# Antibody Fv variants against a DUF7716 domain-containing protein

The target is a DUF7716 domain-containing protein from Burkholderiales.

Target sequence: MKTYRSVQDLLDELDSLDWDSALFVDHRAWMADPWHAEILLLEGDDELEDVAPGTHLPKIAKSRNMRQLFDMQTFRGIVEFERRRNSTASLADIVFAVNYYREMDDFYDPQD

Starting Fv, with VH and VL each numbered sequentially: VH: QVQLQESGPGLVAPSQSLSITCTVSGFSLTSYVVNWVRQPPGKGLEWLGMISQKGTTKYNSALKSRLSISKDNSKSQVFLKMNSLHTDDTARYYCARIQGNSFLYWGQGTTLTVSS VL: DIVLTQSPASLSASVGETVTITCRASGNIKYLLAWYQQKQGKSPQLLVYYAKFLQDGVPSRFSGSGSGTQYSLKINSLQPEDFGSYYCQHISKYPFTFGGGTKLEIK

Folding the sequences together gives this model.
Amino acid sequence: MKTYRSVQDLLDELDSLDWDSALFVDHRAWMADPWHAEILLLEGDDELEDVAPGTHLPKIAKSRNMRQLFDMQTFRGIVEFERRRNSTASLADIVFAVNYYREMDDFYDPQD
Amino acid sequence: QVQLQESGPGLVAPSQSLSITCTVSGFSLTSYVVNWVRQPPGKGLEWLGMISQKGTTKYNSALKSRLSISKDNSKSQVFLKMNSLHTDDTARYYCARIQGNSFLYWGQGTTLTVSS
Amino acid sequence: DIVLTQSPASLSASVGETVTITCRASGNIKYLLAWYQQKQGKSPQLLVYYAKFLQDGVPSRFSGSGSGTQYSLKINSLQPEDFGSYYCQHISKYPFTFGGGTKLEIK
């Protein structure tokens, strides 16, 4: 288990994170300030399968009022696609691409 | 320089077990996912499974009961084991490293022949 | 499992021609498709990732396109070194399946 205090801190470690991990946030905190919302990383079956009774939500995420943002495969894909599409992508461009994917369930591709 | 190299027994009888080793250099197994792919002679590519940085494994569902993938991070080695071999398991076996959404780095492959 | 249906299975063409190979997925794979070239006796080599981005060092006569369930690889002005086999692959979910392949032969 690991916590990040910002999206930038998460992005700095992204390449070293486990492929079968998932990210959790308080959705209201994320919508209000995605730049500084706390992000919870859970890795492996021990953390991800220790769920609250009657739910699919990990106990530690529930106790923090968090819900899954993305699995790691999806989150890495969003970041990589945006950086390849826009070689000068800023943190703001990454946050936009993340929120676009949450709304549209697909990558942001304005030329598609 | 990123490199992967497969080594295996070459020839194995039916019903026996296979063990193939992928030796990597130029990167750490704690930082990258390694995949196994095979190709029967004259046929296409078949994904077999993967092992993540933390050791989580996923397998091709058709072969799951016979496959085991493991690794030794300190030796820079990934292992593919397959039980109950058939002649249909005759193929070239590759290990490959994920980069983004694709397999950018491949080993040369090693040929396994399953024959009596 | 996502099934990738690649067509044609084989193709004969002359140097200088333009060819298109298609890959259809049984479900939405959201650009998570790669194209590989494999020459006889060699390992596969990455050409295109995220459906449309060329890997470094790949000639610009190659291009990838598509979204959702329909994807294509186009090779403009074929060169002698382009003959071989081509495979699509997805990583949208496990298992990471390949298309059946397209063998591109000199006419």
């Amino acid at each position: 288990m690991k916590t990040y205090r910002s999206v930038q801190d998460l992005l700095d470690e992204l390449d070293s994170l486990d492929w079968d991990s998932a990210l959790f946030v308080d959705h209201r905190a994320w919508m209000a300030d995605p730049w500084h919302a706390e992000i919870l990383l859970l890795e492996g079956d021990d953390e991800l399968e220790d769920v609250a009774p009657g739910t699919h939500l990990p106990k530690i995420a529930k106790s923090r009022n968090m819900r899954q943002l993305f699995d790691m495969q999806t989150f890495r894909g969003i970041v990589e696609f945006e950086r390849r599409r826009n070689s000068t992508a800023s943190l703001a461009d990454i946050v936009f691409a993340v929120n676009y994917y949450r709304e549209m369930d697909d990558f942001y591709d304005p030329q598609d | 320089q990123v490199q992967l190299q497969e080594s295996g027994p070459g020839l194995v009888a039916p019903s026996q077990s296979l063990s193939i080793t992928c030796t990597v250099s130029g990167f750490s197994l704690t930082s990258y996912v390694v995949n196994w792919v095979r190709q029967p002679p004259g046929k296409g590519l078949e994904w077999l499974g993967m092992i993540s940085q933390k050791g989580t494994t996923k397998y091709n569902s058709a072969l799951k009961s016979r496959l085991s993938i493991s690794k030794d991070n300190s030796k820079s080695q990934v292992f593919l084991k397959m039980n109950s071999l058939h002649t249909d398991d005759t193929a070239r076996y590759y290990c490959a490293r994920i980069q983004g959404n694709s397999f950018l780095y491949w080993g040369q492959g090693t040929t396994l022949t399953v024959s009596s | 499992d996502i099934v990738l249906t690649q067509s044609p299975a084989s193709l004969s063409a002359s140097v200088g021609e333009t060819v298109t190979i298609t890959c259809r997925a049984s479900g939405n794979i959201k650009y998570l498709l790669a194209w590989y070239q494999q020459k006889q006796g060699k390992s596969p080599q990455l050409l295109v990732y995220y459906a449309k981005f060329l890997q470094d060092g790949v000639p610009s006569r190659f291009s990838g396109s598509g979204s959702g369930t329909q994807y294509s690889l186009k090779i403009n002005s074929l060169q002698p070194e382009d003959f071989g086999s081509y495979y699509c692959q997805h990583i949208s979910k496990y298992p990471f399946t390949f298309g059946g392949g397209t063998k591109l032969e000199i006419k």

All structures and binding changes here are computed predictions, unconfirmed by measurement.

## 1. VH Ile98Trp and VL Tyr49Trp

This variant changes VH isoleucine 98 to tryptophan and VL tyrosine 49 to tryptophan. Ile98 rests against target Trp19, and framework Tyr49 hydrogen-bonds to target Arg84.

With both in place, predicted binding falls sharply, and the complex cannot be modelled reliably. Either bulky ring might crowd the interface.

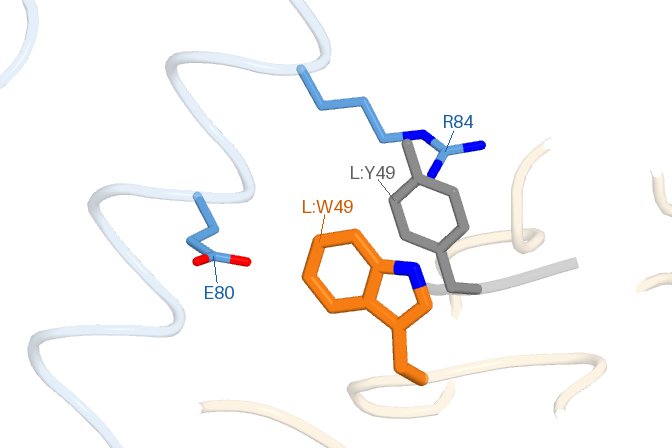
VL Tyr49Trp near target Glu80 and Arg84, with the old side chain gray, the new one orange and target residues blue. Throughout, dashed lines are the polar contacts of just the one model drawn; some don't hold up in repeat predictions, and the text doesn't count them.

## 2. VL Tyr31Arg and Tyr94Pro

The mutations are VL tyrosine 31 to arginine and tyrosine 94 to proline. Tyr31 touches target Phe81 and Phe107 and hydrogen-bonds to Asp109 and Asp112. Tyr94 hydrogen-bonds to target Asp20 and Gln73.

Predicted binding improves, and this variant becomes the parent sequence. Arg31 forms salt bridges with target Asp106, Asp109 and Asp112 while still touching Phe107. Pro94 and VH Met50 now meet target Trp19, which VH Ile98 leaves. A positive charge plausibly suits the acidic cluster, though either mutation could carry the gain.

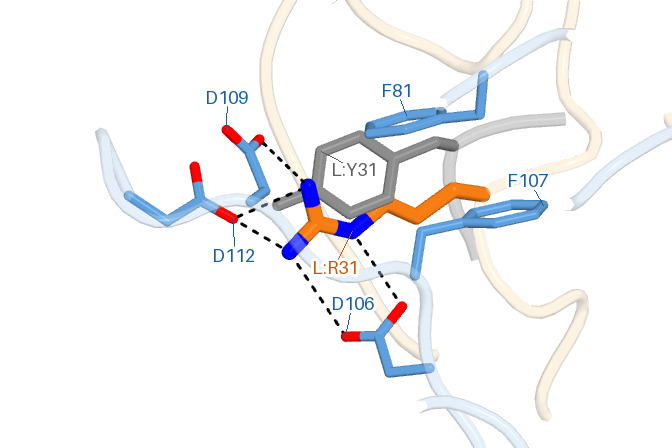
VL Tyr31Arg with target Phe81, Asp106, Phe107, Asp109 and Asp112.

## 3. VH Ser52Arg and VL Tyr50Met

Next come VH serine 52 to arginine and VL tyrosine 50 to methionine. Ser52 hydrogen-bonds to target Asp18. Tyr50 lies against target Gly77, Glu80, Phe81 and Phe107, and hydrogen-bonds to Glu80.

If we introduce both, we see much looser predicted binding, with no dependable docked structure. Arginine may be too long for this spot, and methionine lacks tyrosine's ring and hydroxyl.

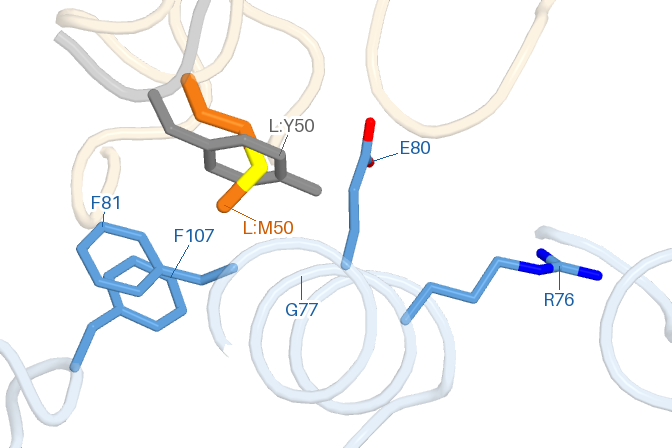
VL Tyr50Met with target Arg76, Gly77, Glu80, Phe81 and Phe107.

## 4. VL Phe53Tyr

The single mutation is VL phenylalanine 53 to tyrosine. This CDR-L2 ring contacts target Phe81, Arg84 and Arg85.

The prediction places the variant below the parent sequence. Tyr53 keeps only Phe81, suggesting that the added hydroxyl disturbs the ring's fit against the arginines.

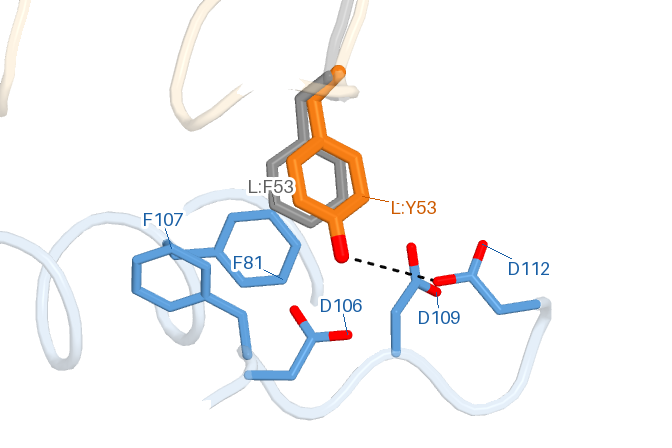
VL Phe53Tyr, with the old binder laid onto the new pose, near target Phe81, Asp106, Phe107, Asp109 and Asp112.

## 5. VL Ser92Asn

In CDR-L3, the change is VL serine 92 to asparagine. Ser92 just grazes target Gln73.

If tested, this variant should come out about level with the parent sequence, which is retained. Asn92 likewise only brushes Gln73, so the side chain probably contributes little.

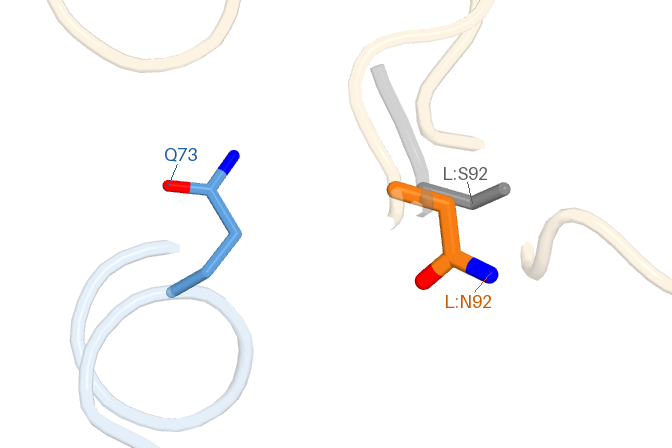
VL Ser92Asn beside target Gln73.

## 6. VH Gly100Glu and VL Tyr50Trp

This variant pairs VH glycine 100 to glutamate with VL tyrosine 50 to tryptophan. Gly100 sits at the fringe of target Glu80, Tyr50's hydrogen-bond partner.

With these in place, predicted binding falls. Glu100 forms a salt bridge with target Arg84 but brings negative charge close to Glu80. Trp50 reaches Arg84 but loses Gly77 and the hydrogen bond, while VL Phe53 leaves target Arg85. Repulsion, poorer fit or both may be responsible.

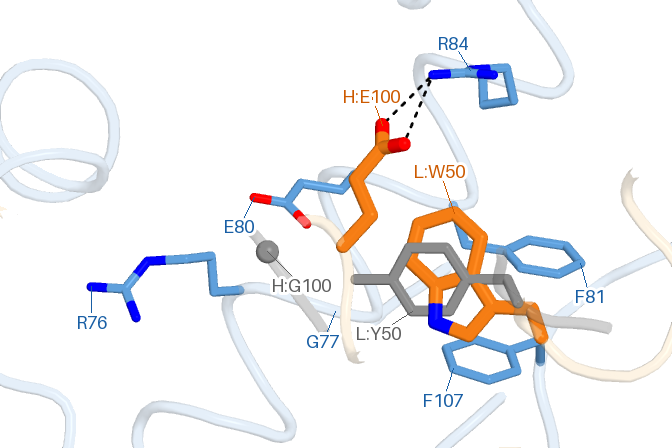
VL Tyr50Trp and VH Gly100Glu with target Arg76, Gly77, Glu80, Phe81, Arg84 and Phe107.

## 7. VL Phe53Met and Leu54Ala

The mutations are VL phenylalanine 53 to methionine and leucine 54 to alanine. Phe53 spans target Phe81, Arg84 and Arg85, and Leu54's backbone hydrogen-bonds to Arg84.

Predicted binding worsens. Ala54 keeps the backbone bond, but Met53 misses Arg85, perhaps because a flexible chain covers this surface less well than a flat ring. VH Thr56 also loses its hydrogen bond to target Asp20, although VH Lys58 gains a salt bridge with target Asp45.

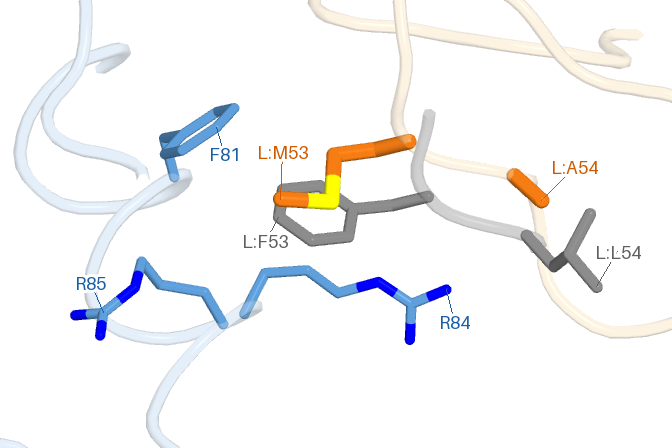
VL Phe53Met and Leu54Ala with target Phe81, Arg84 and Arg85.

## 8. VL Phe53Leu and Leu54Phe

The same neighbours of target Arg84 change again: VL phenylalanine 53 to leucine and leucine 54 to phenylalanine.

If we introduce this swap, we see looser predicted binding. Leu53 touches target Phe81 and Arg84 but not Arg85, and Phe54 offers only the same backbone bond. Moving the ring one position along apparently does not replace its contribution.

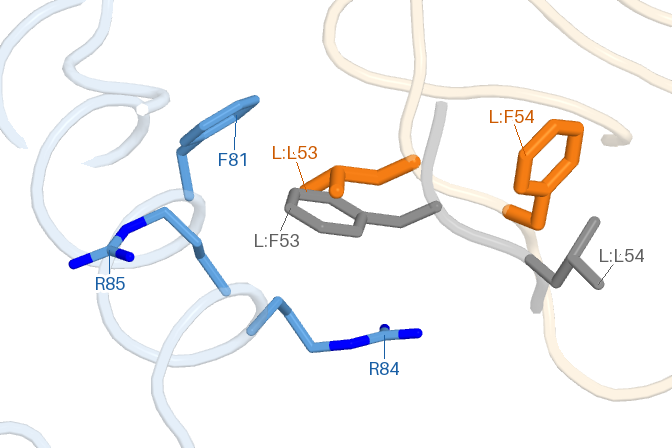
VL Phe53Leu and Leu54Phe with target Phe81, Arg84 and Arg85.

## 9. VH Ser52Asp

In CDR-H2, the mutation is VH serine 52 to aspartate. Ser52 hydrogen-bonds to target Asp18.

The calculation puts this variant far below the parent sequence and finds no trustworthy binding arrangement. A carboxylate near target Asp18 and Asp20 is probably repelled. The arginine-containing variant also fares badly, so this site may prefer a small, neutral residue.

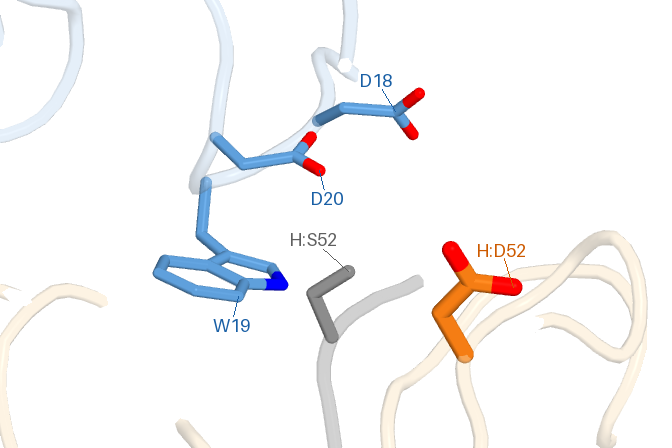
VH Ser52Asp with target Asp18, Trp19 and Asp20.

## 10. VL Arg31Lys and Phe53Tyr

This variant combines VL arginine 31 to lysine with phenylalanine 53 to tyrosine. Arg31 bridges target Asp106, Asp109 and Asp112, and Phe53 contacts target Phe81, Arg84 and Arg85.

If tested, it should come out behind the parent sequence. Lys31 loses Asp109, and Tyr53 again loses Arg85. Arginine's broad guanidinium may span the aspartates better, but Tyr53 alone already lowers predicted binding, so lysine's effect is unresolved.

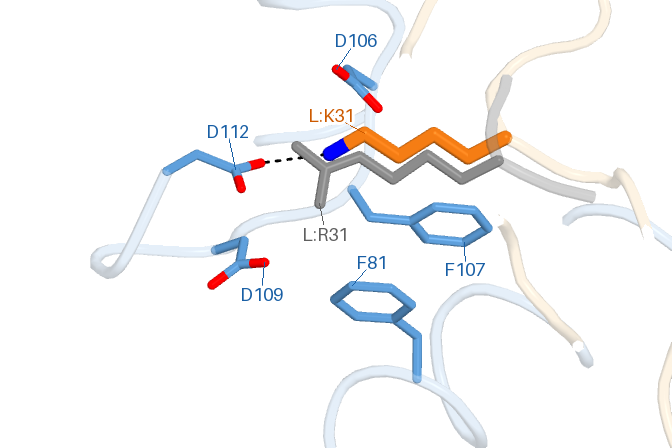
VL Arg31Lys with target Phe81, Asp106, Phe107, Asp109 and Asp112.

## 11. VH Gly100Asn

In CDR-H3, the change is VH glycine 100 to asparagine. Gly100 makes only glancing contact with target Glu80.

With asparagine in place, predicted binding rises greatly, and this variant becomes the parent sequence. Asn100 still only skims Glu80, so the contacts do not explain the gain. It might steady the loop without bringing glutamate's charge.

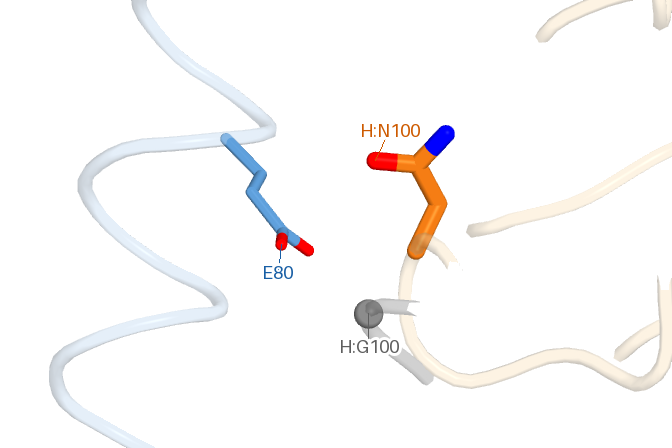
VH Gly100Asn beside target Glu80.

## 12. VH Lys54Leu and VL Tyr50His

The mutations are VH lysine 54 to leucine and VL tyrosine 50 to histidine. Lys54 forms a salt bridge with target Glu43 and a backbone hydrogen bond to Asp18. Tyr50 contacts target Gly77, Glu80, Phe81 and Phe107.

Predicted binding worsens greatly. Leu54 keeps the backbone bond but cannot pair charges with Glu43, and the smaller His50 loses Glu80 and Phe107. Both losses could matter.

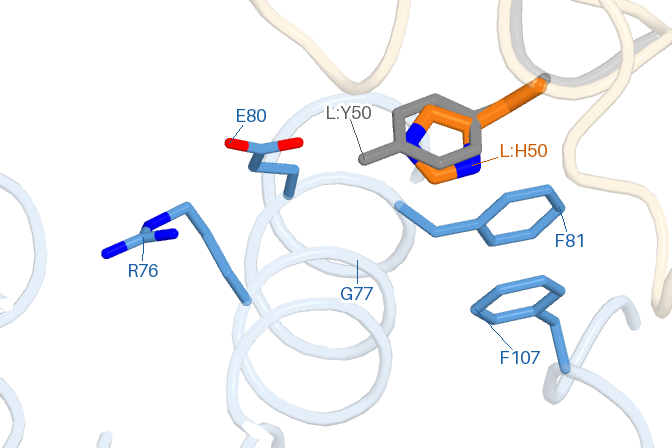
VL Tyr50His with target Arg76, Gly77, Glu80, Phe81 and Phe107.

## 13. VH Ile98Met and VL Leu32Phe

Next are VH isoleucine 98 to methionine and VL leucine 32 to phenylalanine. Ile98 now has no persistent target contact, while Leu32 touches target Phe107.

If we introduce both, we see tighter predicted binding, and this variant becomes the parent sequence. Phe32 keeps Phe107 and reaches target Gly77, whose lack of a side chain may leave room for a ring. Met98 makes no lasting target contact, but an indirect contribution remains possible.

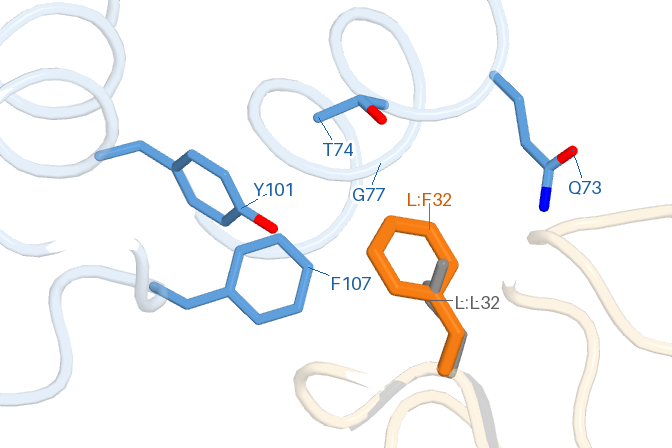
VL Leu32Phe with target Gln73, Thr74, Gly77, Tyr101 and Phe107.

## 14. VH Lys54Arg and VL Tyr50Pro

This variant changes VH lysine 54 to arginine and VL tyrosine 50 to proline. Lys54 pairs with target Glu43, and Tyr50 lies across target Gly77, Glu80, Phe81 and Phe107.

The prediction places it far below the parent sequence. Arg54 loses the salt bridge despite keeping the charge, and Pro50 touches only Phe81. Lost packing is a likely contributor, though the mutations are not tested separately.

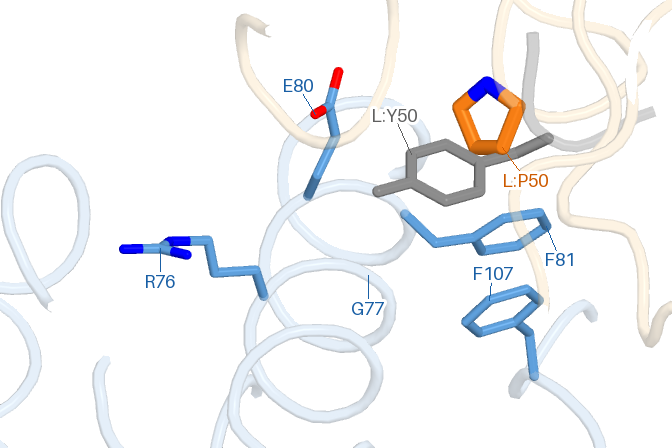
VL Tyr50Pro with target Arg76, Gly77, Glu80, Phe81 and Phe107.

## 15. VH Gln53Asn

The mutation is VH glutamine 53 to asparagine. Gln53 hydrogen-bonds to the backbone of target Leu17 and Trp19, and meets Asp18 through packing and its own backbone.

If tested, this variant should come out behind the parent sequence. Asn53 keeps the Leu17 and Trp19 bonds but loses Asp18, and VH Lys58 trades target Trp19 for a salt bridge with Asp20. The shorter side chain may pull CDR-H2 out of position.

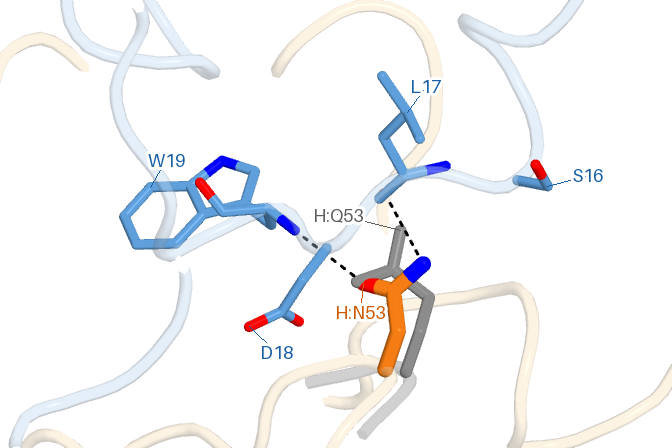
VH Gln53Asn with target Ser16, Leu17, Asp18 and Trp19.

## What this target wants from a binder

Variant 13 is the best overall, with much stronger predicted binding than the start and a confidently modelled interface. It carries VH Ile98Met and Gly100Asn, and VL Tyr31Arg, Leu32Phe and Tyr94Pro.

Final sequence: VH: QVQLQESGPGLVAPSQSLSITCTVSGFSLTSYVVNWVRQPPGKGLEWLGMISQKGTTKYNSALKSRLSISKDNSKSQVFLKMNSLHTDDTARYYCARMQNNSFLYWGQGTTLTVSS VL: DIVLTQSPASLSASVGETVTITCRASGNIKRFLAWYQQKQGKSPQLLVYYAKFLQDGVPSRFSGSGSGTQYSLKINSLQPEDFGSYYCQHISKPPFTFGGGTKLEIK

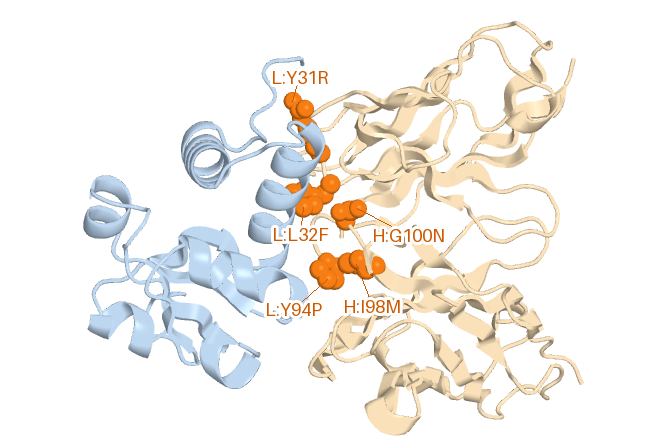
The final complex, with the target pale blue, the binder pale orange and side chains that differ from the start as orange spheres.

The predictions favor positive charge facing the target's acidic patch: VL Arg31 meets Asp106, Asp109 and Asp112, flanked by VL Lys30 at Asp105 and VL Lys52 at Asp109. They favor aromatic rings at VL Phe32, Tyr50 and Phe53, covering the target surface formed by Gly77, Glu80, Phe81, Arg84, Arg85 and Phe107.

At the target's Leu17 to Asp20 loop, they favor small, neutral VH Ser52 and the longer amide of VH Gln53, with VH Lys54 reaching target Glu43. Nonpolar VH Val33 and Met50 and VL Pro94 and Phe96 surround target Trp19. Asparagine at VH 100 gives the clearest single-mutation gain in predicted binding, for reasons the contacts leave open.

The predictions argue against acidic side chains beside target Asp18 and, less certainly, Glu80. Every variant replacing VL Phe53, VL Tyr50 or VH Lys54 also loses predicted binding, although the last two are only changed alongside other mutations.